The target was a peptidase S24/S26A/S26B/S26C domain-containing protein from Zooshikella.

Target sequence: MMQQATTPRFDHSIATRFPQLKQQFIEERVNLHNYIVKHPEATFIIEVSDDYMSAHHLKTGDLLIVDRSLKPAHGDIVVVSHHNQLLIRQLVVKELSAWLCTGSMTTADLAVKEDGIRILGVVTFSLSSKRG

Starting nanobody, numbered sequentially along the chain: EVQLVESGGGLVQPGGSLRLSCAASGFAISSYDMAWFRQAPGKEREFVAESLRDGITLYGASVVGRFTMSRDDSKNTVYLQMNSLRAEDTAVYYCAALKSDSFSFEYDYWGQGTLVTVSS

All structures and outcomes here were computed, not measured, with each effect obtained by comparing predicted interfaces.

The first candidate changed Gly55 to His and Tyr59 to Ile in CDR2, and Leu98 to Glu in CDR3. It was predicted to bind far more weakly than the starting design, which remained the template. The original residues had made only glancing contact with the target: Gly55 with Asn84, Tyr59 with the strand from Thr43 to Ile45, and Leu98 with Arg118. The candidate could not be placed reliably, and such faint contacts did not explain why.

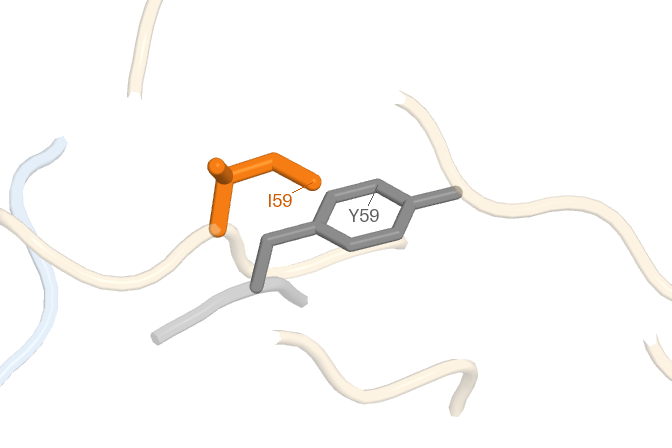
Tyr59 to Ile, with no target residue near enough to draw; close-ups show old side chains in gray, new ones in orange and target residues in blue. In every panel, a dashed line is a polar contact in that particular model; the discussion ignores those that don't recur across predictions.

Leu58 to Phe in CDR2, with Phe103 to Lys in CDR3, was computed to be unfavorable. Phe58 kept the leucine's target partners, Phe44 and Leu120. Lys103, however, left the target's Lys71, Pro72 and Ile119 to lie against Lys113 and hydrogen bond to the backbone of Glu114 and Ile117. The binder's Phe105 moved from Arg68 and Leu120 to Pro72, and its Ala61 lost Thr43. The new polar contacts may not have repaid the lost packing.

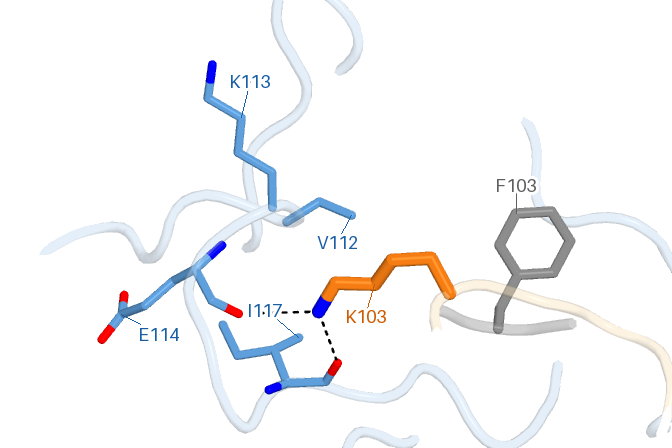
Phe103 to Lys by the target's Val112, Lys113, Glu114 and Ile117, with the old binder overlaid on the new pose.

A candidate carrying Leu52 to Ser and Ile56 to Leu in CDR2, plus Phe105 to Trp, was predicted to bind much more weakly. In the template, Leu52 and Phe105 both rested against the target's Leu120, Phe105 also met Arg68, and Ile56 lay along Asn84, Gln85 and Leu86. No dependable complex emerged. Shrinking one hydrophobic side chain while enlarging another could have spoiled the fit around Leu120.

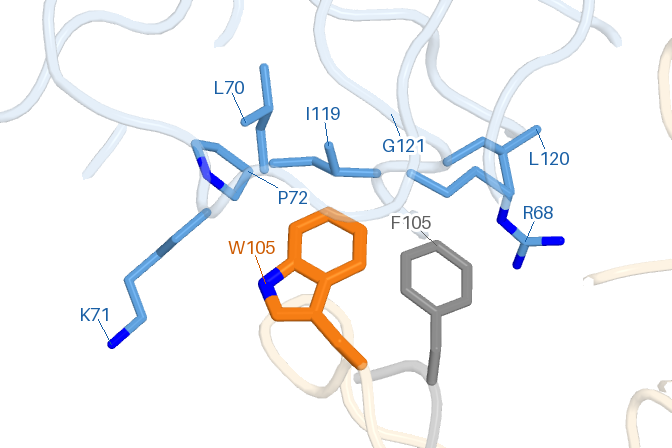
Phe105 to Trp among target residues including Arg68, Pro72, Ile119 and Leu120.

Asp101 to Arg and Ser104 to Tyr, both in CDR3, were together computed to be strongly unfavorable. Asp101 had skimmed the target's Gly116, Ile117 and Arg118, and Ser104 had grazed Arg118. The new pose was too uncertain to interpret, but a positive charge and a bulky ring beside that arginine plausibly brought repulsion and crowding.

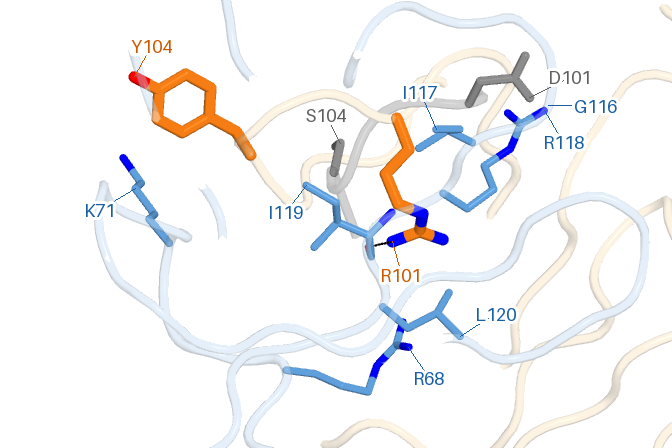
Asp101 to Arg and Ser104 to Tyr near the target's Arg68, Lys71 and Gly116 to Leu120.

With Asp54 to Gln in CDR2 and Phe103 to Val, predicted binding was essentially unchanged, and the starting design stayed the template. Gln54 preserved the aspartate's packing and hydrogen bonds with the target's Asn84. Val103 kept Ile119 but no longer reached Lys71 or Pro72. Neither the acid nor the aromatic ring seemed essential in this setting.

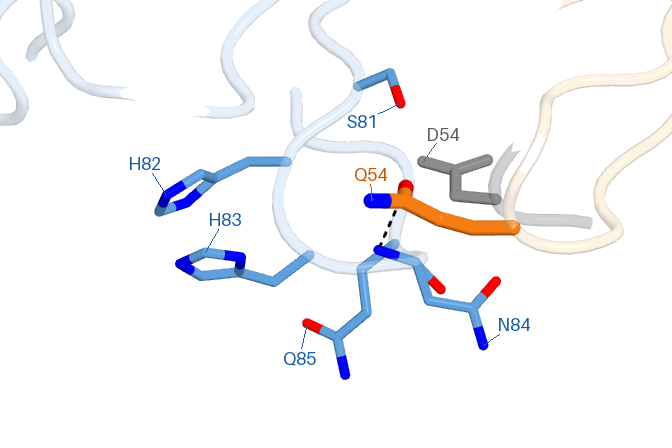
Asp54 to Gln beside the target's Ser81 to Gln85.

The candidate combining Asp54 to Arg with Phe105 to Leu was predicted to bind more tightly and became the template. Arg54 gave up the hydrogen bonds to the target's Asn84 and lay against both His83 and Asn84. Leu105 only brushed Arg68 and Ile119, where phenylalanine had pressed on Arg68 and Leu120, and the binder's Ala61 lost Thr43. These mostly thinner contacts did not account for the gain.

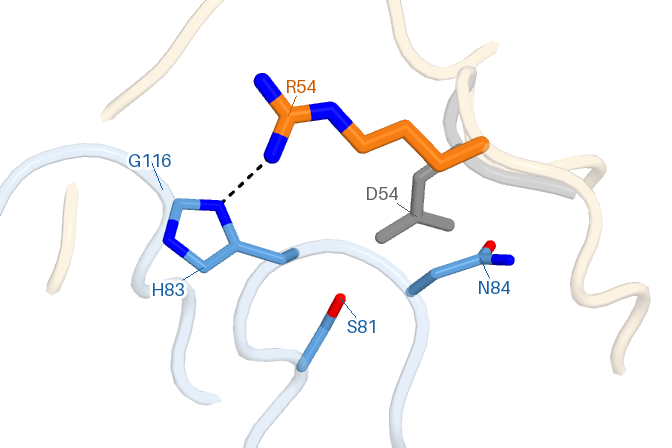
Asp54 to Arg with the target's Ser81, His83, Asn84 and Gly116.

Gly55 to Asp, with Ser102 to Thr and Tyr107 to Arg in CDR3, was computed to be favorable, and all three were carried forward. Asp55, like glycine, hardly reached the target's Asn84. Thr102 had no stable partner, whereas serine had hydrogen bonded to the backbone of Val112 and Ile119. Arg107 traded the tyrosine's hydrogen bonds with Arg68 and Arg118 for a like charge near Arg68.

Locally these looked like losses, but the whole pose shifted. The target's Glu41 left the binder's Glu46 and Phe47 and escaped the like charge of its Glu44. It now lay against framework Phe37 and formed a salt bridge and a backbone hydrogen bond with Arg45. This better charge pairing probably supplied the gain, though no single substitution could be credited.

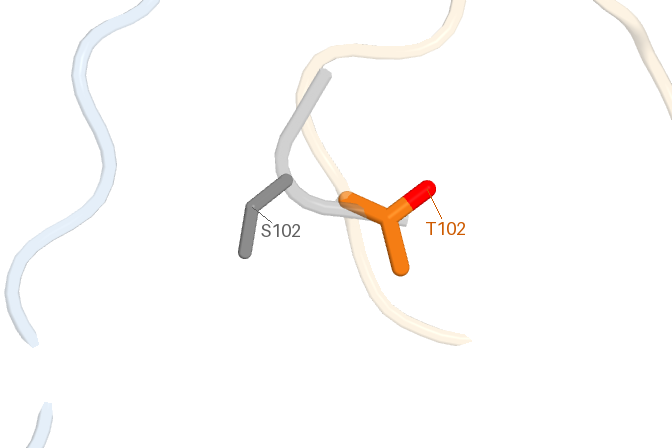
Ser102 to Thr, with the old binder overlaid on the new pose and no target residue near enough to draw.

Changing Asp33 to Trp in CDR1 and Arg107 to Trp gave a candidate predicted to bind far more weakly than this template. Asp33 had formed a salt bridge with the target's Arg118, which tryptophan could not replace. No trustworthy pose was found, so any relief from removing the positive charge near Arg68 apparently fell short.

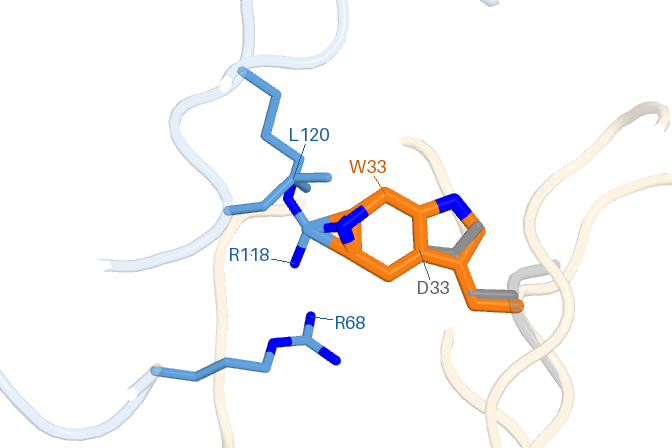
Asp33 to Trp near the target's Arg68, Arg118 and Leu120.

Leu52 to Glu with Tyr59 to Leu was computed to be highly unfavorable. Glu52 gained a hydrogen bond to the target's Ser81 and a salt bridge with Arg118, but lost the leucine's contact with Leu120. Leu59 retained the backbone hydrogen bond to Ile45. A charged group pays to shed its water, so the new bonds may have been worth less than the hydrophobic contact. Losing the tyrosine ring could also have mattered.

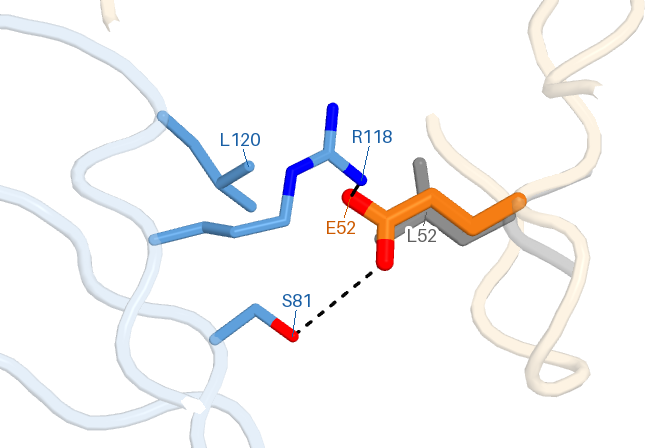
Leu52 to Glu with the target's Ser81, Arg118 and Leu120.

Much weaker binding was predicted for Asp55 to Met, Tyr59 to Arg and Leu105 to Thr together. In the template, Asp55 grazed the target's Asn84, Tyr59 paired its backbone with Ile45, and Leu105 now nestled against Ala42, Arg68 and Ser69. The candidate had no well-defined placement. Like the earlier candidates that replaced Tyr59, it suggested a role for that side chain, although other substitutions always came along.

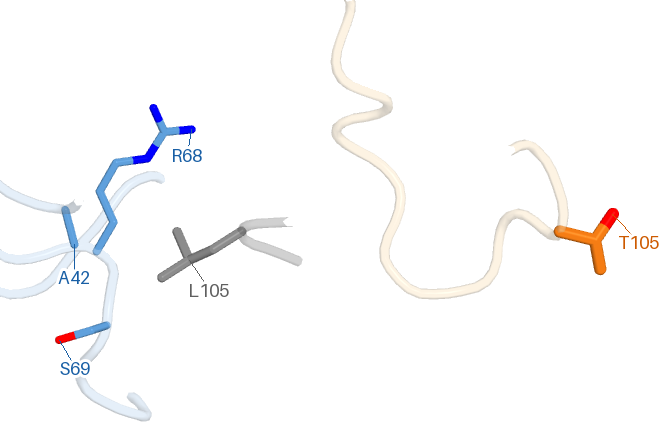
Leu105 to Thr by the target's Ala42, Arg68 and Ser69, with the variant overlaid on the earlier design's pose.

Asp33 to Tyr, Ile56 to Tyr and Arg107 to Glu were jointly computed to be very unfavorable. Glutamate might have complemented the target's Arg68, but no reliable complex was obtained to show it. The candidate also put a large ring where Ile56 had fitted against Asn84, Gln85 and Leu86, and again removed the acid that paired with Arg118, a likely cost.

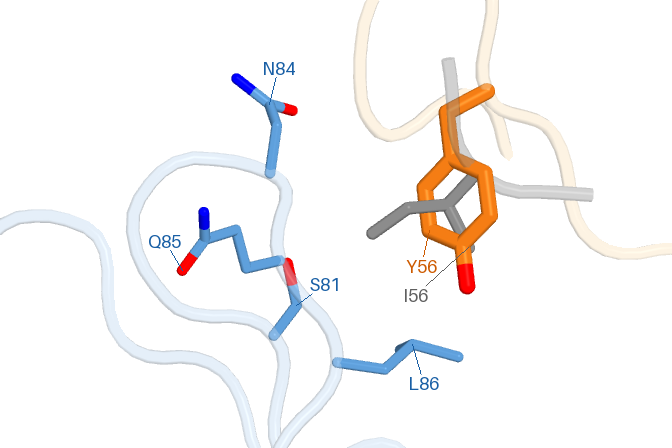
Ile56 to Tyr beside the target's Ser81, Asn84, Gln85 and Leu86.

Phe103 to Tyr with Leu105 to Arg left predicted binding about level, so the template was kept. Neither new side chain held a lasting contact, although Phe103 had brushed the target's Ile119 and Leu105 had met Ala42, Arg68 and Ser69. Meanwhile the binder's Asp55 gained a hydrogen bond to Asn84, and its Arg107 moved away from Arg68. Either these effects cancelled, or this stretch of CDR3 contributed little.

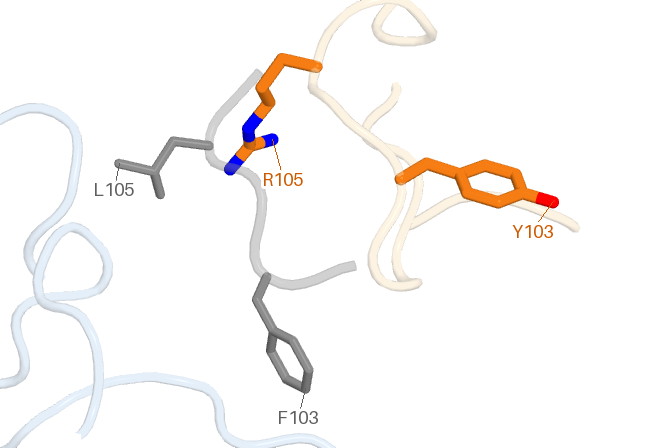
Phe103 to Tyr and Leu105 to Arg, with the old binder overlaid on the new pose and no target residue near enough to draw.

A candidate with Asp55 to Ala, Ile56 to Tyr and Tyr59 to Trp was predicted to bind more weakly. Ala55 settled more closely against the target's Asn84, Tyr56 kept the isoleucine's partners, and Trp59 kept the backbone bond to Ile45. The contacts offered no clear cause, a reminder that keeping the same neighbors need not mean fitting them equally well.

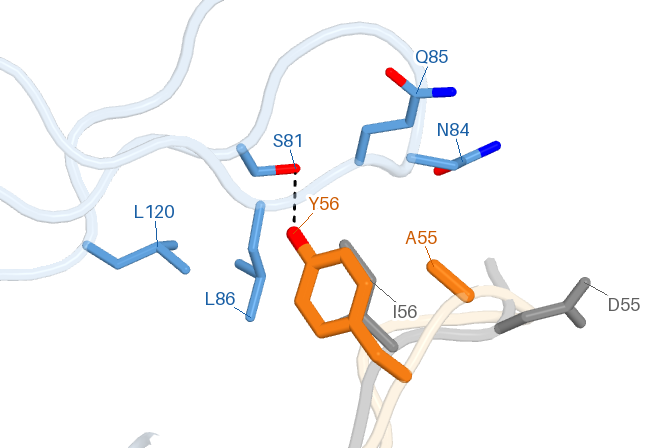
Ile56 to Tyr and Asp55 to Ala near the target's Ser81, Asn84, Gln85, Leu86 and Leu120.

The combination of Asp101 to Ser, Leu105 to Arg and Arg107 to Tyr was computed to be strongly unfavorable. Ser101, like aspartate, only skimmed the target's Arg118. Arg105 exchanged the leucine's packing for a hydrogen bond to the backbone of Arg68, and Tyr107 regained its own bond to that residue. However, the framework reverted: Glu41 lost the binder's Phe37 and Arg45 and returned to Glu46, Phe47 and the like-charged Glu44. Both this reversal and the earlier shift involved position 107, hinting that arginine there favored the better arrangement.

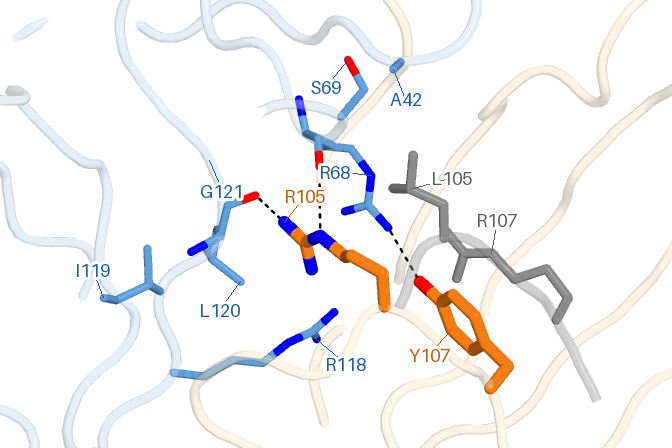
Leu105 to Arg and Arg107 to Tyr near the target's Ala42, Arg68, Ser69 and Arg118 to Gly121.

Arg54 to Asp with Phe103 to Tyr was predicted to bind more tightly, and both were kept. The restored Asp54 still lay against the target's Asn84 and added a hydrogen bond to Ser81. Tyr103 lightly met Arg68 instead of Ile119. The binder's Leu58 gained contact with Leu86, while its Leu105 lost Arg68. A closer CDR2 fit was a plausible cause, and the aspartate's return suggested that the best choice at 54 depended on the surrounding design.

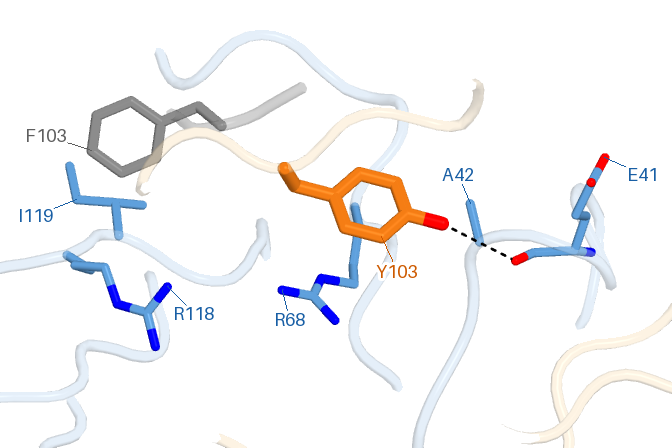
Phe103 to Tyr near the target's Glu41, Ala42, Arg68, Arg118 and Ile119.

That candidate was the best overall, with a confidently modelled interface, and was predicted to bind far more tightly than the starting design. It carried Gly55 to Asp, Ser102 to Thr, Phe103 to Tyr, Phe105 to Leu and Tyr107 to Arg.

Final sequence: EVQLVESGGGLVQPGGSLRLSCAASGFAISSYDMAWFRQAPGKEREFVAESLRDDITLYGASVVGRFTMSRDDSKNTVYLQMNSLRAEDTAVYYCAALKSDTYSLERDYWGQGTLVTVSS

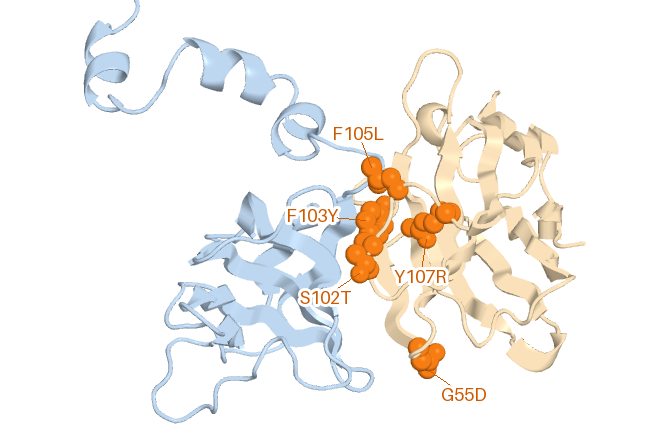
The final complex, with the target in pale blue, the binder in pale orange and side chains that differ from the start as orange spheres.

The predictions favored a binder that gripped this target mainly through its framework and CDR2, with help from CDR1. The target's Glu41 was best met by Arg45 and aromatic Phe37 and Phe47, away from the binder's Glu44. Its Arg118 and Arg68 suited the acids Asp33 and Glu50. Its hydrophobic strand residues suited aliphatic side chains: Leu52 on Leu120, Ile56 and Leu58 around Leu86 and Phe44, and Ala61 and Val64 on Ile45. Tyr59 paired its backbone with Ile45, and a short polar residue at 54 served Ser81 and Asn84.

Candidates with aromatics at 33 or 56, polar residues at 52, or replacements for Tyr59 or Asp101 were all disfavored, although none of these substitutions was tested alone. CDR3 tolerated more, accepting Tyr103, Leu105 and even Arg107 near the target's Arg68. Above all, the predictions argued against gaining a local hydrogen bond at the expense of hydrophobic packing or the framework's hold on Glu41.